User: The target is a DUF7691 domain-containing protein from Actinomycetes, possibly just one domain of it.

Target sequence: MSYTLAFYTAPLDELTARLEEQGDKGDTEVVAKRAVEFLRELGAPVDAVDHSSAGGEWFRDHFVDEVLGGLIGRDTAAHLVERPLAGTQWSGYPSMGWLTRDEVAAAVAALDEAGDEPLADADDPESEEMLELVNDILHMAAETGQDVVTVYS

Starting antibody Fv, VH and VL: VH: EVKLVESGGGLVQPGGSLKLSCATSGFTFSDYWMYWVRQNSEKRLEWVAFILPNGLQKFYADIVKGRFTISRDNAKNTLYLQMSRLKSEDTAMYYCTRYKVEYKFKKKKLEVIEDWGQGTLVTVSA VL: DIQMTQTTSSLSASLGDRVTISCRASQDIYGLLNWYQQKPDGTVKLLIFYAKRLYSGVPSRFSGSGSGTDYSLTISNLEQEDIATYFCQQFFTSERTFGGGTKLEIL

Modelled complex:
Amino acid sequence: MSYTLAFYTAPLDELTARLEEQGDKGDTEVVAKRAVEFLRELGAPVDAVDHSSAGGEWFRDHFVDEVLGGLIGRDTAAHLVERPLAGTQWSGYPSMGWLTRDEVAAAVAALDEAGDEPLADADDPESEEMLELVNDILHMAAETGQDVVTVYS
Amino acid sequence: EVKLVESGGGLVQPGGSLKLSCATSGFTFSDYWMYWVRQNSEKRLEWVAFILPNGLQKFYADIVKGRFTISRDNAKNTLYLQMSRLKSEDTAMYYCTRYKVEYKFKKKKLEVIEDWGQGTLVTVSA
Amino acid sequence: DIQMTQTTSSLSASLGDRVTISCRASQDIYGLLNWYQQKPDGTVKLLIFYAKRLYSGVPSRFSGSGSGTDYSLTISNLEQEDIATYFCQQFFTSERTFGGGTKLEIL
């Protein structure tokens, strides 16, 4: 079993409005599928990263909370992967996250500030690969003035 | 050696059209963001248009929206700017620019690569 | 649109001086600001990216600072080669707006 974190740039306000028009409130899987349909109409899929089911705890507890959270802030890192949207609360799987363009800009600035301090532990190739992808996506969104929306499924 | 060589500039009447090209070599063109930037006779720099590496996302300054089209041919390593309904305000030196940002995890360091061409002059005059 | 204002259009200084060039954004740009140097021959080069990071090969006498809406480029120990026009540029929005430029002349 594998998990995918898919990234989109999209106008968050329009996505939210479309999800609210649907009126669904109960089934997170249905809401996530609808959100993906709207994201493909409103925005663009940017990229996706896969990891195995054995990496699920590694992904949330190590990569998101410790690695990414240590660079851009724990709340920002958590919100990138999981954040309430249009009245929907997520329970880990599926989940959706998002950052506004202002929050994306702040995250990019934080990544640059972190670059003045050497990493104490350089032996983490899985985090390195995933952070390079996340960095590329956040910089693209920041420099194009776009919100970021993610779907973890 | 990185090269960005603009061409296609010239004298054109208001309402006319021109297509600019930027031939590139010395780097992997398809990895880079590409821009057109212009400088008018008053030396003001203006960003014109920009296109992402895969050619699908394109962005334009408001003053050129609907009149200019940016495109790229990754097989030919060439960037284009199709300009239509030209106005006297479009008179400028037009520069082609490459851009890339990388984050090196082990070094915790951003690396930026940006280079400009020499420009091609567009003159819009009755 | 985000307006980028460089209120000083021309600045004169002597070799060895320290000068500061200011740039103001009409709203917060979160440090997403570049500084460019344009030499008299028309050549444009990136000096500073993300408000304070030196571009590769740029002498350490150049430095950038600022946050929010107010940004500065500082040049220490001016040299003859620093005769140029200096532009700021925001890239927080896709408009990527430039300031009007500050021309530096050395007496």
């Amino acid at each position: 079993m594998s998990y995918t974190l898919a990234f989109y740039t999209a106008p968050l306000d329009e996505l939210t409005a479309r999800l609210e028009e649907q009126g669904d409130k109960g089934d997170t899987e249905v809401v996530a599928k609808r959100a993906v349909e709207f994201l493909r109409e409103l925005g663009a899929p940017v990229d996706a990263v896969d990891h195995s089911s054995a990496g699920g705890e590694w992904f949330r507890d190590h990569f998101v909370d410790e690695v990414l959270g240590g660079l851009i802030g724990r709340d920002t890192a958590a919100h990138l992967v999981e954040r309430p949207l249009a009245g929907t609360q997520w329970s880990g799987y599926p989940s959706m996250g998002w950052l506004t363009r202002d929050e994306v800009a702040a995250a990019v600035a934080a990544l640059d500030e972190a670059g003045d301090e050497p990493l104490a532990d350089a032996d983490d190739p899985e985090s390195e690969e995933m952070l390079e992808l996340v960095n590329d996506i956040l910089h693209m969104a920041a420099e194009t003035g776009q919100d970021v929306v993610t779907v973890y499924s | 050696e990185v090269k960005l060589v603009e061409s296609g500039g010239g004298l054109v009447q208001p309402g006319g059209s021109l297509k600019l090209s930027c031939a590139t070599s010395g780097f992997t063109f398809s990895d880079y963001w590409m821009y057109w930037v212009r400088q008018n006779s008053e030396k003001r720099l203006e960003w014109v248009a920009f296109i992402l590496p895969n050619g699908l996302q394109k962005f334009y300054a408001d003053i050129v929206k609907g009149r200019f089209t940016i495109s790229r041919d990754n097989a030919k390593n060439t960037l284009y700017l199709q300009m239509s309904r030209l106005k006297s305000e479009d008179t400028a030196m037009y520069y082609c620019t490459r851009y890339k940002v990388e984050y090196k995890f082990k070094k915790k360091k951003l690396e930026v690569i940006e280079d400009w061409g020499q420009g091609t002059l567009v003159t819009v005059s009755a | 649109d985000i307006q980028m204002t460089q209120t000083t259009s021309s600045l004169s200084a002597s070799l060895g001086d320290r000068v500061t060039i200011s740039c103001r954004a009409s709203q917060d740009i979160y440090g997403l600001l570049n500084w460019y140097q344009q030499k008299p021959d028309g050549t444009v080069k990136l000096l500073i990216f993300y408000a304070k990071r030196l571009y590769s090969g740029v002498p350490s006498r150049f430095s950038g600072s600022g946050s929010g809406t107010d940004y500065s480029l500082t040049i220490s120990n001016l040299e003859q080669e620093d005769i140029a026009t200096y532009f700021c540029q925001q890239f927080f929005t896709s408009e990527r707006t430039f300031g009007g430029g500050t021309k530096l002349e050395i007496l």

What is the site like?

Advisor: It is a largely helical surface where acidic D102, D112 and E143 lie among A105, H139, M140 and T144. Antibody residues are marked VH or VL and numbered sequentially along each chain; unmarked residues are the target's. Every structure here, and every gain, loss or tie, is computed rather than measured.

User: What does VL Q27N do?

Advisor: VL Q27, in CDR-L1, has no stable target contact. Predicted binding is about the same, so the start remains the working design. Asparagine makes no lasting contact either, which probably explains the tie.

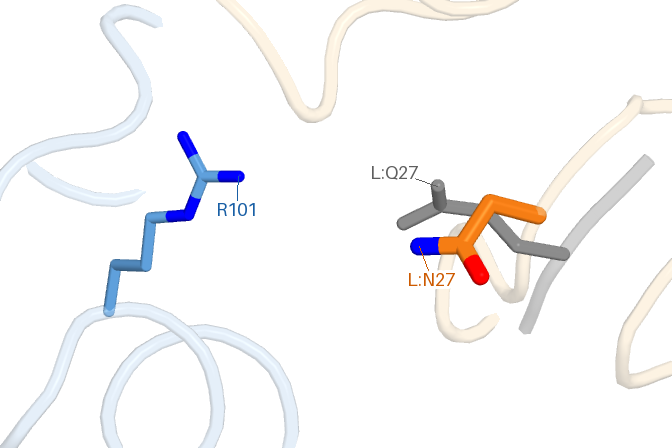
VL Q27N near R101, with the old side chain gray, the new one orange and the target blue. Each close-up shows one of several predicted models, with close polar atoms joined by dashes; the description keeps to bonds found in a majority of the models.

User: And VH F59K?

Advisor: VH F59, in CDR-H2, rests against T144. The design underperforms in silico and is dropped. No reliable pose emerges, but a flexible, charged lysine may replace the ring's packing poorly.

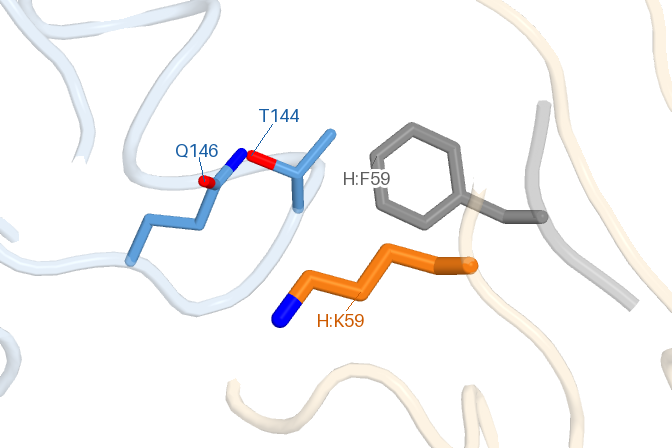
VH F59K with T144 and Q146.

User: What about VL Y30L with VL F91Y?

Advisor: VL Y30 in CDR-L1 lies against D102 and A105, and VL F91 in CDR-L3 against E143. Predicted binding is much weaker, and neither is kept. The complex cannot be modelled confidently; losing one ring or adding a hydroxyl to the other could be responsible.

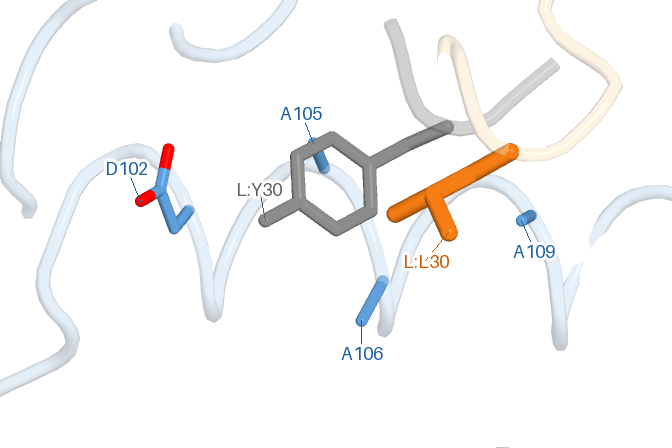
VL Y30L with D102, A105, A106 and A109.

User: How do VH L110R and VL Y30Q fare together?

Advisor: VH L110, in CDR-H3, touches D112 and H139, while VL Y30 covers D102 and A105. This is expected to be a far weaker binder and is set aside. Its placement is uncertain, so any attraction between arginine and D112 is speculative, and neither substitution can be singled out.

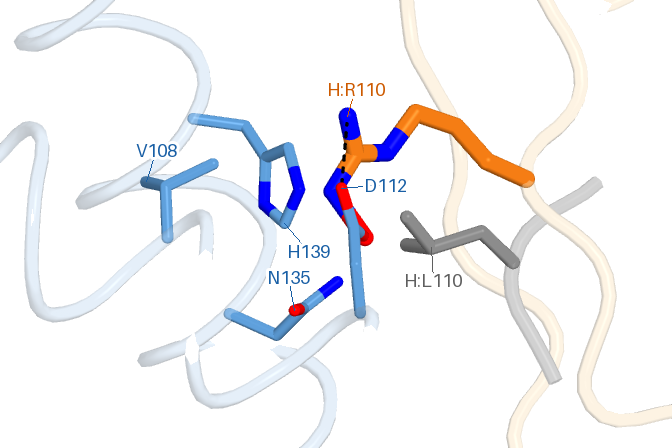
VH L110R with V108, D112, N135 and H139.

User: What happens with VH V101L?

Advisor: VH V101, in CDR-H3, sits against H139. The substitution outperforms in silico and enters the working design. Leucine still meets H139, perhaps filling the space better with its extra carbon. Elsewhere, VH F105 gains contact with E132, while D112 loses its packing with VH L110 and its salt bridge with VL R53.

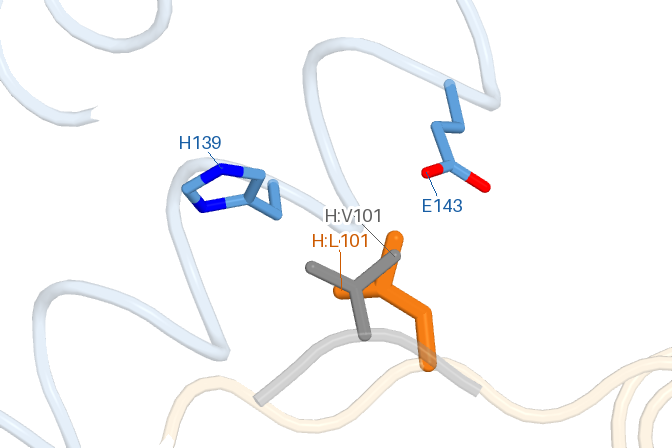
VH V101L with H139 and E143.

User: And VH F50Q plus VL Y50L?

Advisor: VH F50, in CDR-H2, contacts T144. VL Y50, in CDR-L2, lies across V108, D112 and H139 and hydrogen-bonds to E143. Predicted binding is far weaker, so both are discarded. There is no dependable pose, though removing two rings plausibly costs packing, and leucine cannot supply that hydrogen bond.

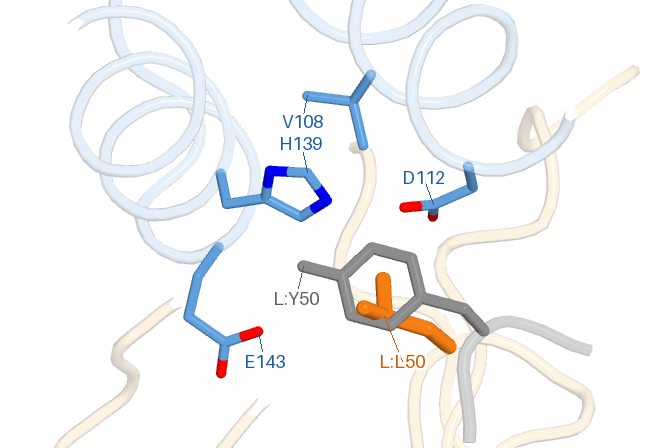
VL Y50L with V108, D112, H139 and E143.

User: What about VH Y99F?

Advisor: VH Y99, in CDR-H3, presses against E143 and hydrogen-bonds to it. The design underperforms badly in silico, so tyrosine stays. No trustworthy pose results, but only the hydroxyl is removed, suggesting that its bond to E143 matters greatly.

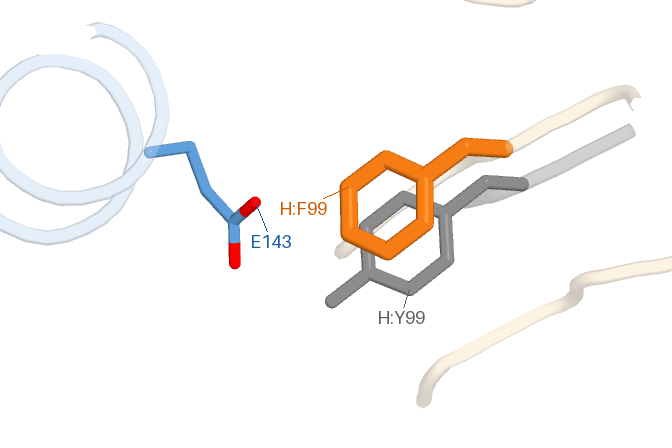
VH Y99F with E143.

User: How does VH Q57V with VH K108Q do?

Advisor: In the working design, VH Q57 in CDR-H2 touches A44, and VH K108 in CDR-H3 touches P118. A much weaker binder is expected, and the pair is dropped. The geometry is unresolved; losing a positive charge near an acidic surface may hurt, as may the shorter, branched valine.

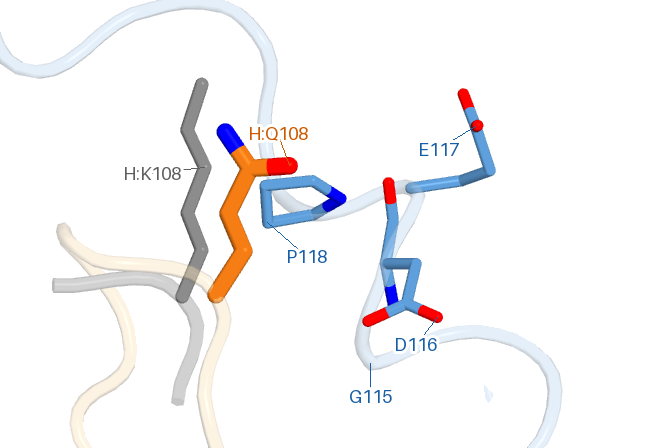
VH K108Q with G115, D116, E117 and P118.

User: And VH E102N with VL R96D?

Advisor: VH E102, in CDR-H3, has no persistent target contact, while VL R96, in CDR-L3, hydrogen-bonds to the E143 backbone. Predicted binding is much weaker, and neither carries forward. The antibody cannot be placed reliably. Aspartate might repel E143, but its effect is not isolated.

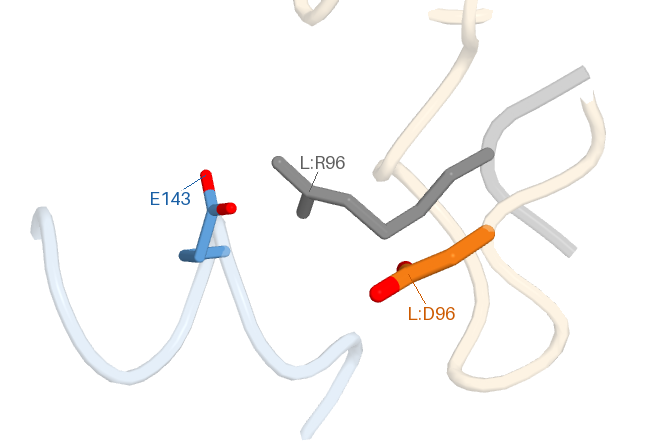
VL R96D with E143.

User: What does VH Q57R do?

Advisor: It replaces the glutamine lying against A44. The design underperforms in silico and is not kept. Arginine only grazes G43, P45 and Q146, so it may fit these loops poorly. VL R96 gains a salt bridge to E143 and VL R53 switches its bridge from D116 to D112, evidently without compensating.

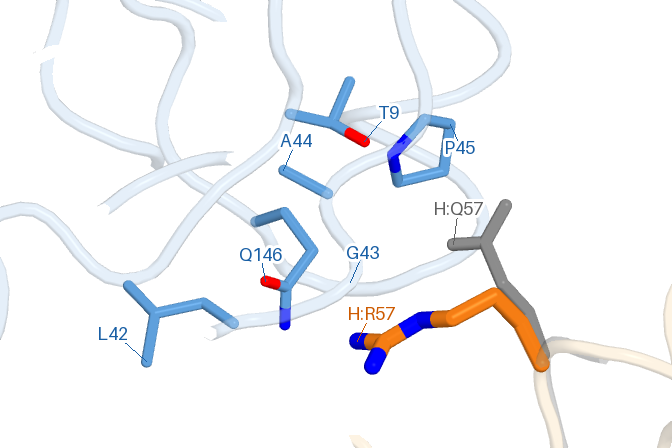
VH Q57R with G43, A44, P45 and Q146.

User: What about VH F59Y and VL Y50P?

Advisor: VH F59 now contacts T144 and Q146; VL Y50 meets V108, D112 and H139 and bonds to E143. This is expected to be a far weaker binder, leaving the working design unchanged. No clear pose emerges. Proline removes the ring and hydroxyl and could distort CDR-L2, although the VH substitution may contribute.

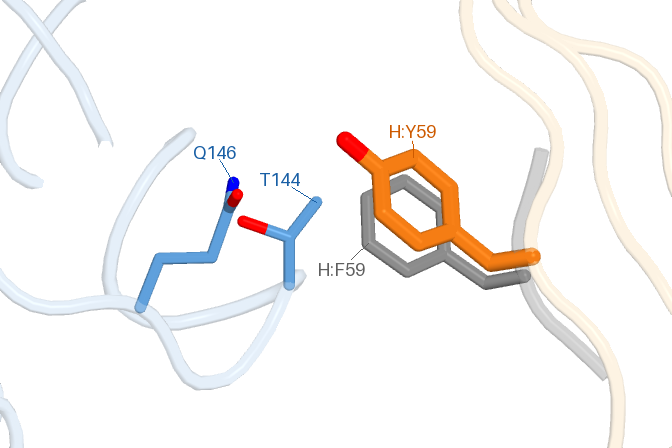
VH F59Y overlaid on the working design's pose, with T144 and Q146.

User: And VH W33H with VL Y30I?

Advisor: VH W33, in CDR-H1, spans M140, E143 and T144, while VL Y30 now covers A105 and A106. The pair underperforms heavily in silico and is discarded. The arrangement is uncertain, but both side chains shrink, so lost packing is plausible.

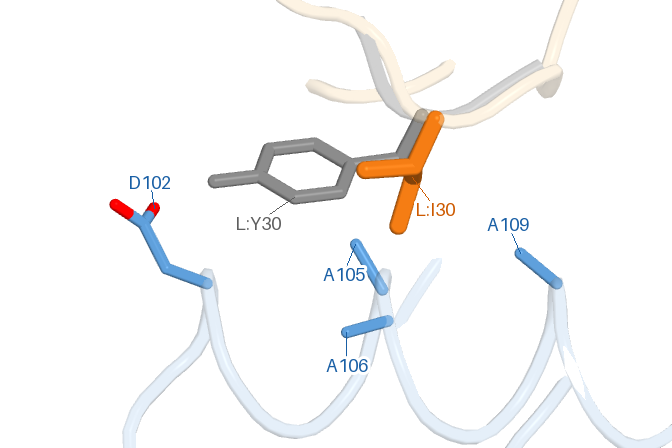
VL Y30I overlaid on the working design's pose, with D102, A105, A106 and A109.

User: What does VL Y30S do alone?

Advisor: It removes the ring over A105 and A106. Predicted binding is weaker, so tyrosine is retained. Serine reaches only A105, and VL R53 moves its salt bridge from D116 to D112. A broad ring probably covers these small alanines better, consistent with the paired designs carrying leucine, glutamine or isoleucine here.

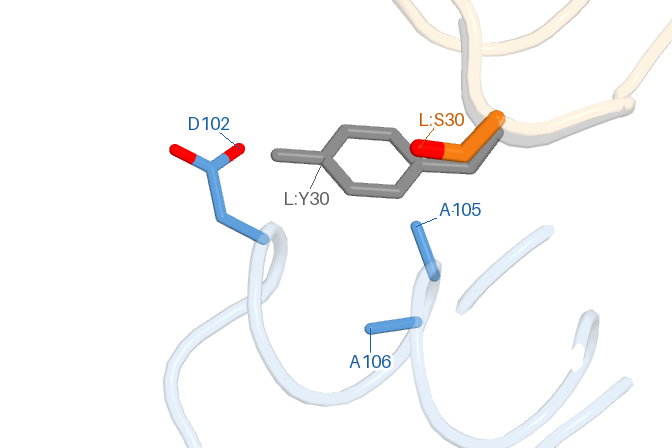
VL Y30S with D102, A105 and A106.

User: How about VH L110K with VL R96N?

Advisor: VH L110 now only brushes D112 and H139, and VL R96 bonds to the E143 backbone. Predicted binding is stronger, and both join the working design. Lysine forms a salt bridge with D112 and a hydrogen bond to H139; asparagine has no stable contact. VH L52 gains T144, VH Y103 gains H139 and VH F105 trades packing against E132 for L111, while VL Y50 loses V108 and D112.

Lysine's polar contacts are a plausible cause, though neither substitution is tested alone. The earlier VH L110R design also put a positive charge here, so side-chain shape or the accompanying substitutions may explain the difference.

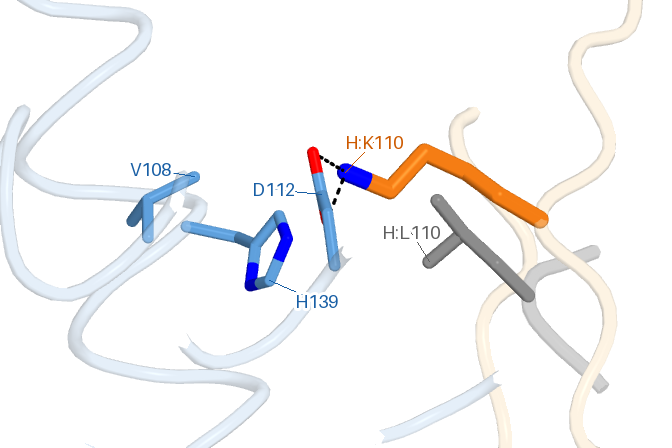
VH L110K with V108, D112 and H139.

User: And VH F105L with VL R53H?

Advisor: VH F105, in CDR-H3, contacts L71, L111, A114, G115, L119 and L131, and its backbone bonds to E132. VL R53, in CDR-L2, forms a salt bridge with D116. The pair outperforms in silico and becomes the working design. Leucine keeps the backbone bond and nestles among L111, L119, L131, E132 and N135, while histidine touches and hydrogen-bonds to D112. VH K104 gains contact with E132 and a salt bridge to D136, and VL K52 gains a bridge to D112. Better hydrophobic fit or the added charge pairs could explain the gain, which belongs to the substitutions jointly.

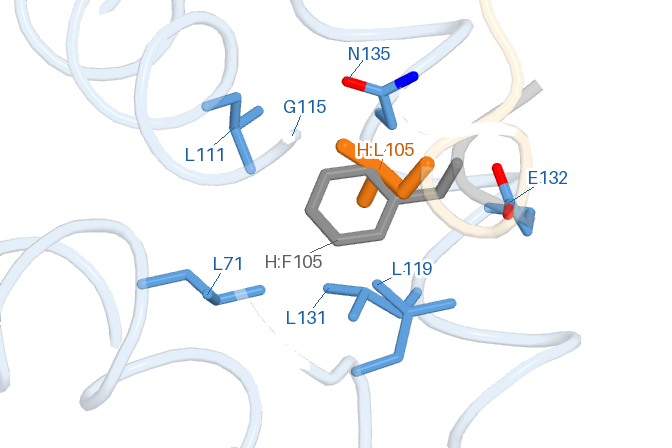
VH F105L with L111, L119, L131, E132 and N135.

User: What about VH F50Y with VH Y99T?

Advisor: VH F50 touches T144, and VH Y99 lies against E143 and bonds to it. Predicted binding is far weaker, so neither is adopted. The new tyrosine only skims E143 and T144, and threonine makes no lasting contact. VH L52 loses T144, and VH K104 loses E132 and D136. Losing the E143 bond is a likely factor, as with VH Y99F, though VH F50Y may add to it.

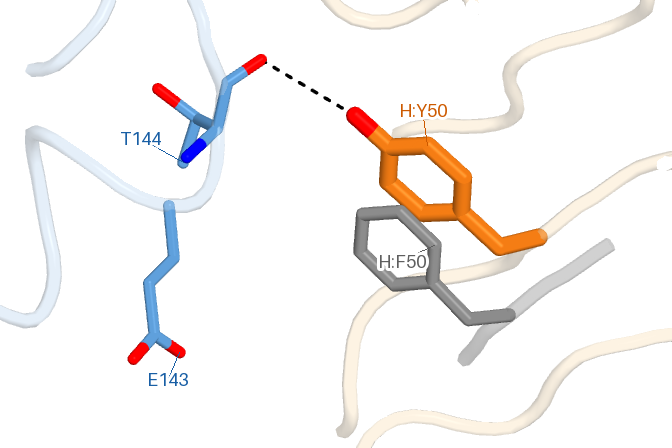
VH F50Y with E143 and T144.

User: Which design comes out best overall?

Advisor: The one carrying VH V101L, VH F105L, VH L110K, VL R53H and VL R96N. It is expected to be a much stronger binder than the start, and its interface is modelled with confidence.

Its sequence: VH: EVKLVESGGGLVQPGGSLKLSCATSGFTFSDYWMYWVRQNSEKRLEWVAFILPNGLQKFYADIVKGRFTISRDNAKNTLYLQMSRLKSEDTAMYYCTRYKLEYKLKKKKKEVIEDWGQGTLVTVSA VL: DIQMTQTTSSLSASLGDRVTISCRASQDIYGLLNWYQQKPDGTVKLLIFYAKHLYSGVPSRFSGSGSGTDYSLTISNLEQEDIATYFCQQFFTSENTFGGGTKLEIL

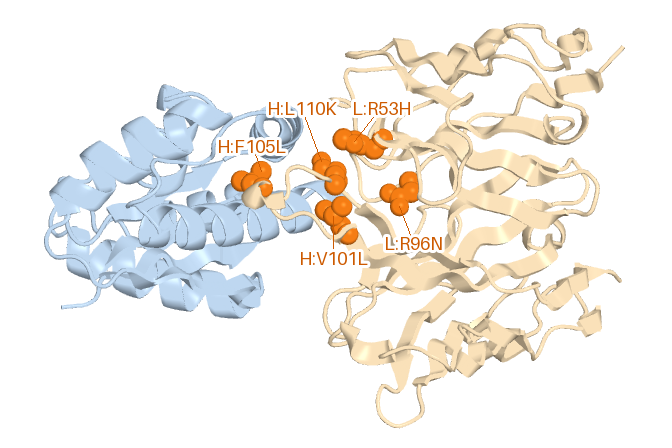
The whole final complex, with the target pale blue, the binder pale orange and side chains that differ from the start as orange spheres.

User: What does this target want from a binder?

Advisor: The predictions favor aromatic residues around E143 and T144: tyrosines at VH 99 and VL 50 to hydrogen-bond to E143, supported by VH W33, VH F50, VH F59 and VL F91. They also favor VL Y30 over A105 and A106, and leucine at VH 101 against H139. Single substitutions support VH Y99, VH F59, VL Y30 and VH L101 most directly.

On paired evidence, they favor leucine at VH 105 in the patch formed by L111, L119 and L131, with lysine at VH 110 and histidine at VL 53 facing D112. They disfavor removing the VH Y99 hydroxyl, shrinking VL Y30 and, less certainly, placing an acid at VL 96. Although the site is acidic, VH F59K and VH Q57R both weaken predicted binding, so positive charge seems best placed where it can reach a particular carboxylate.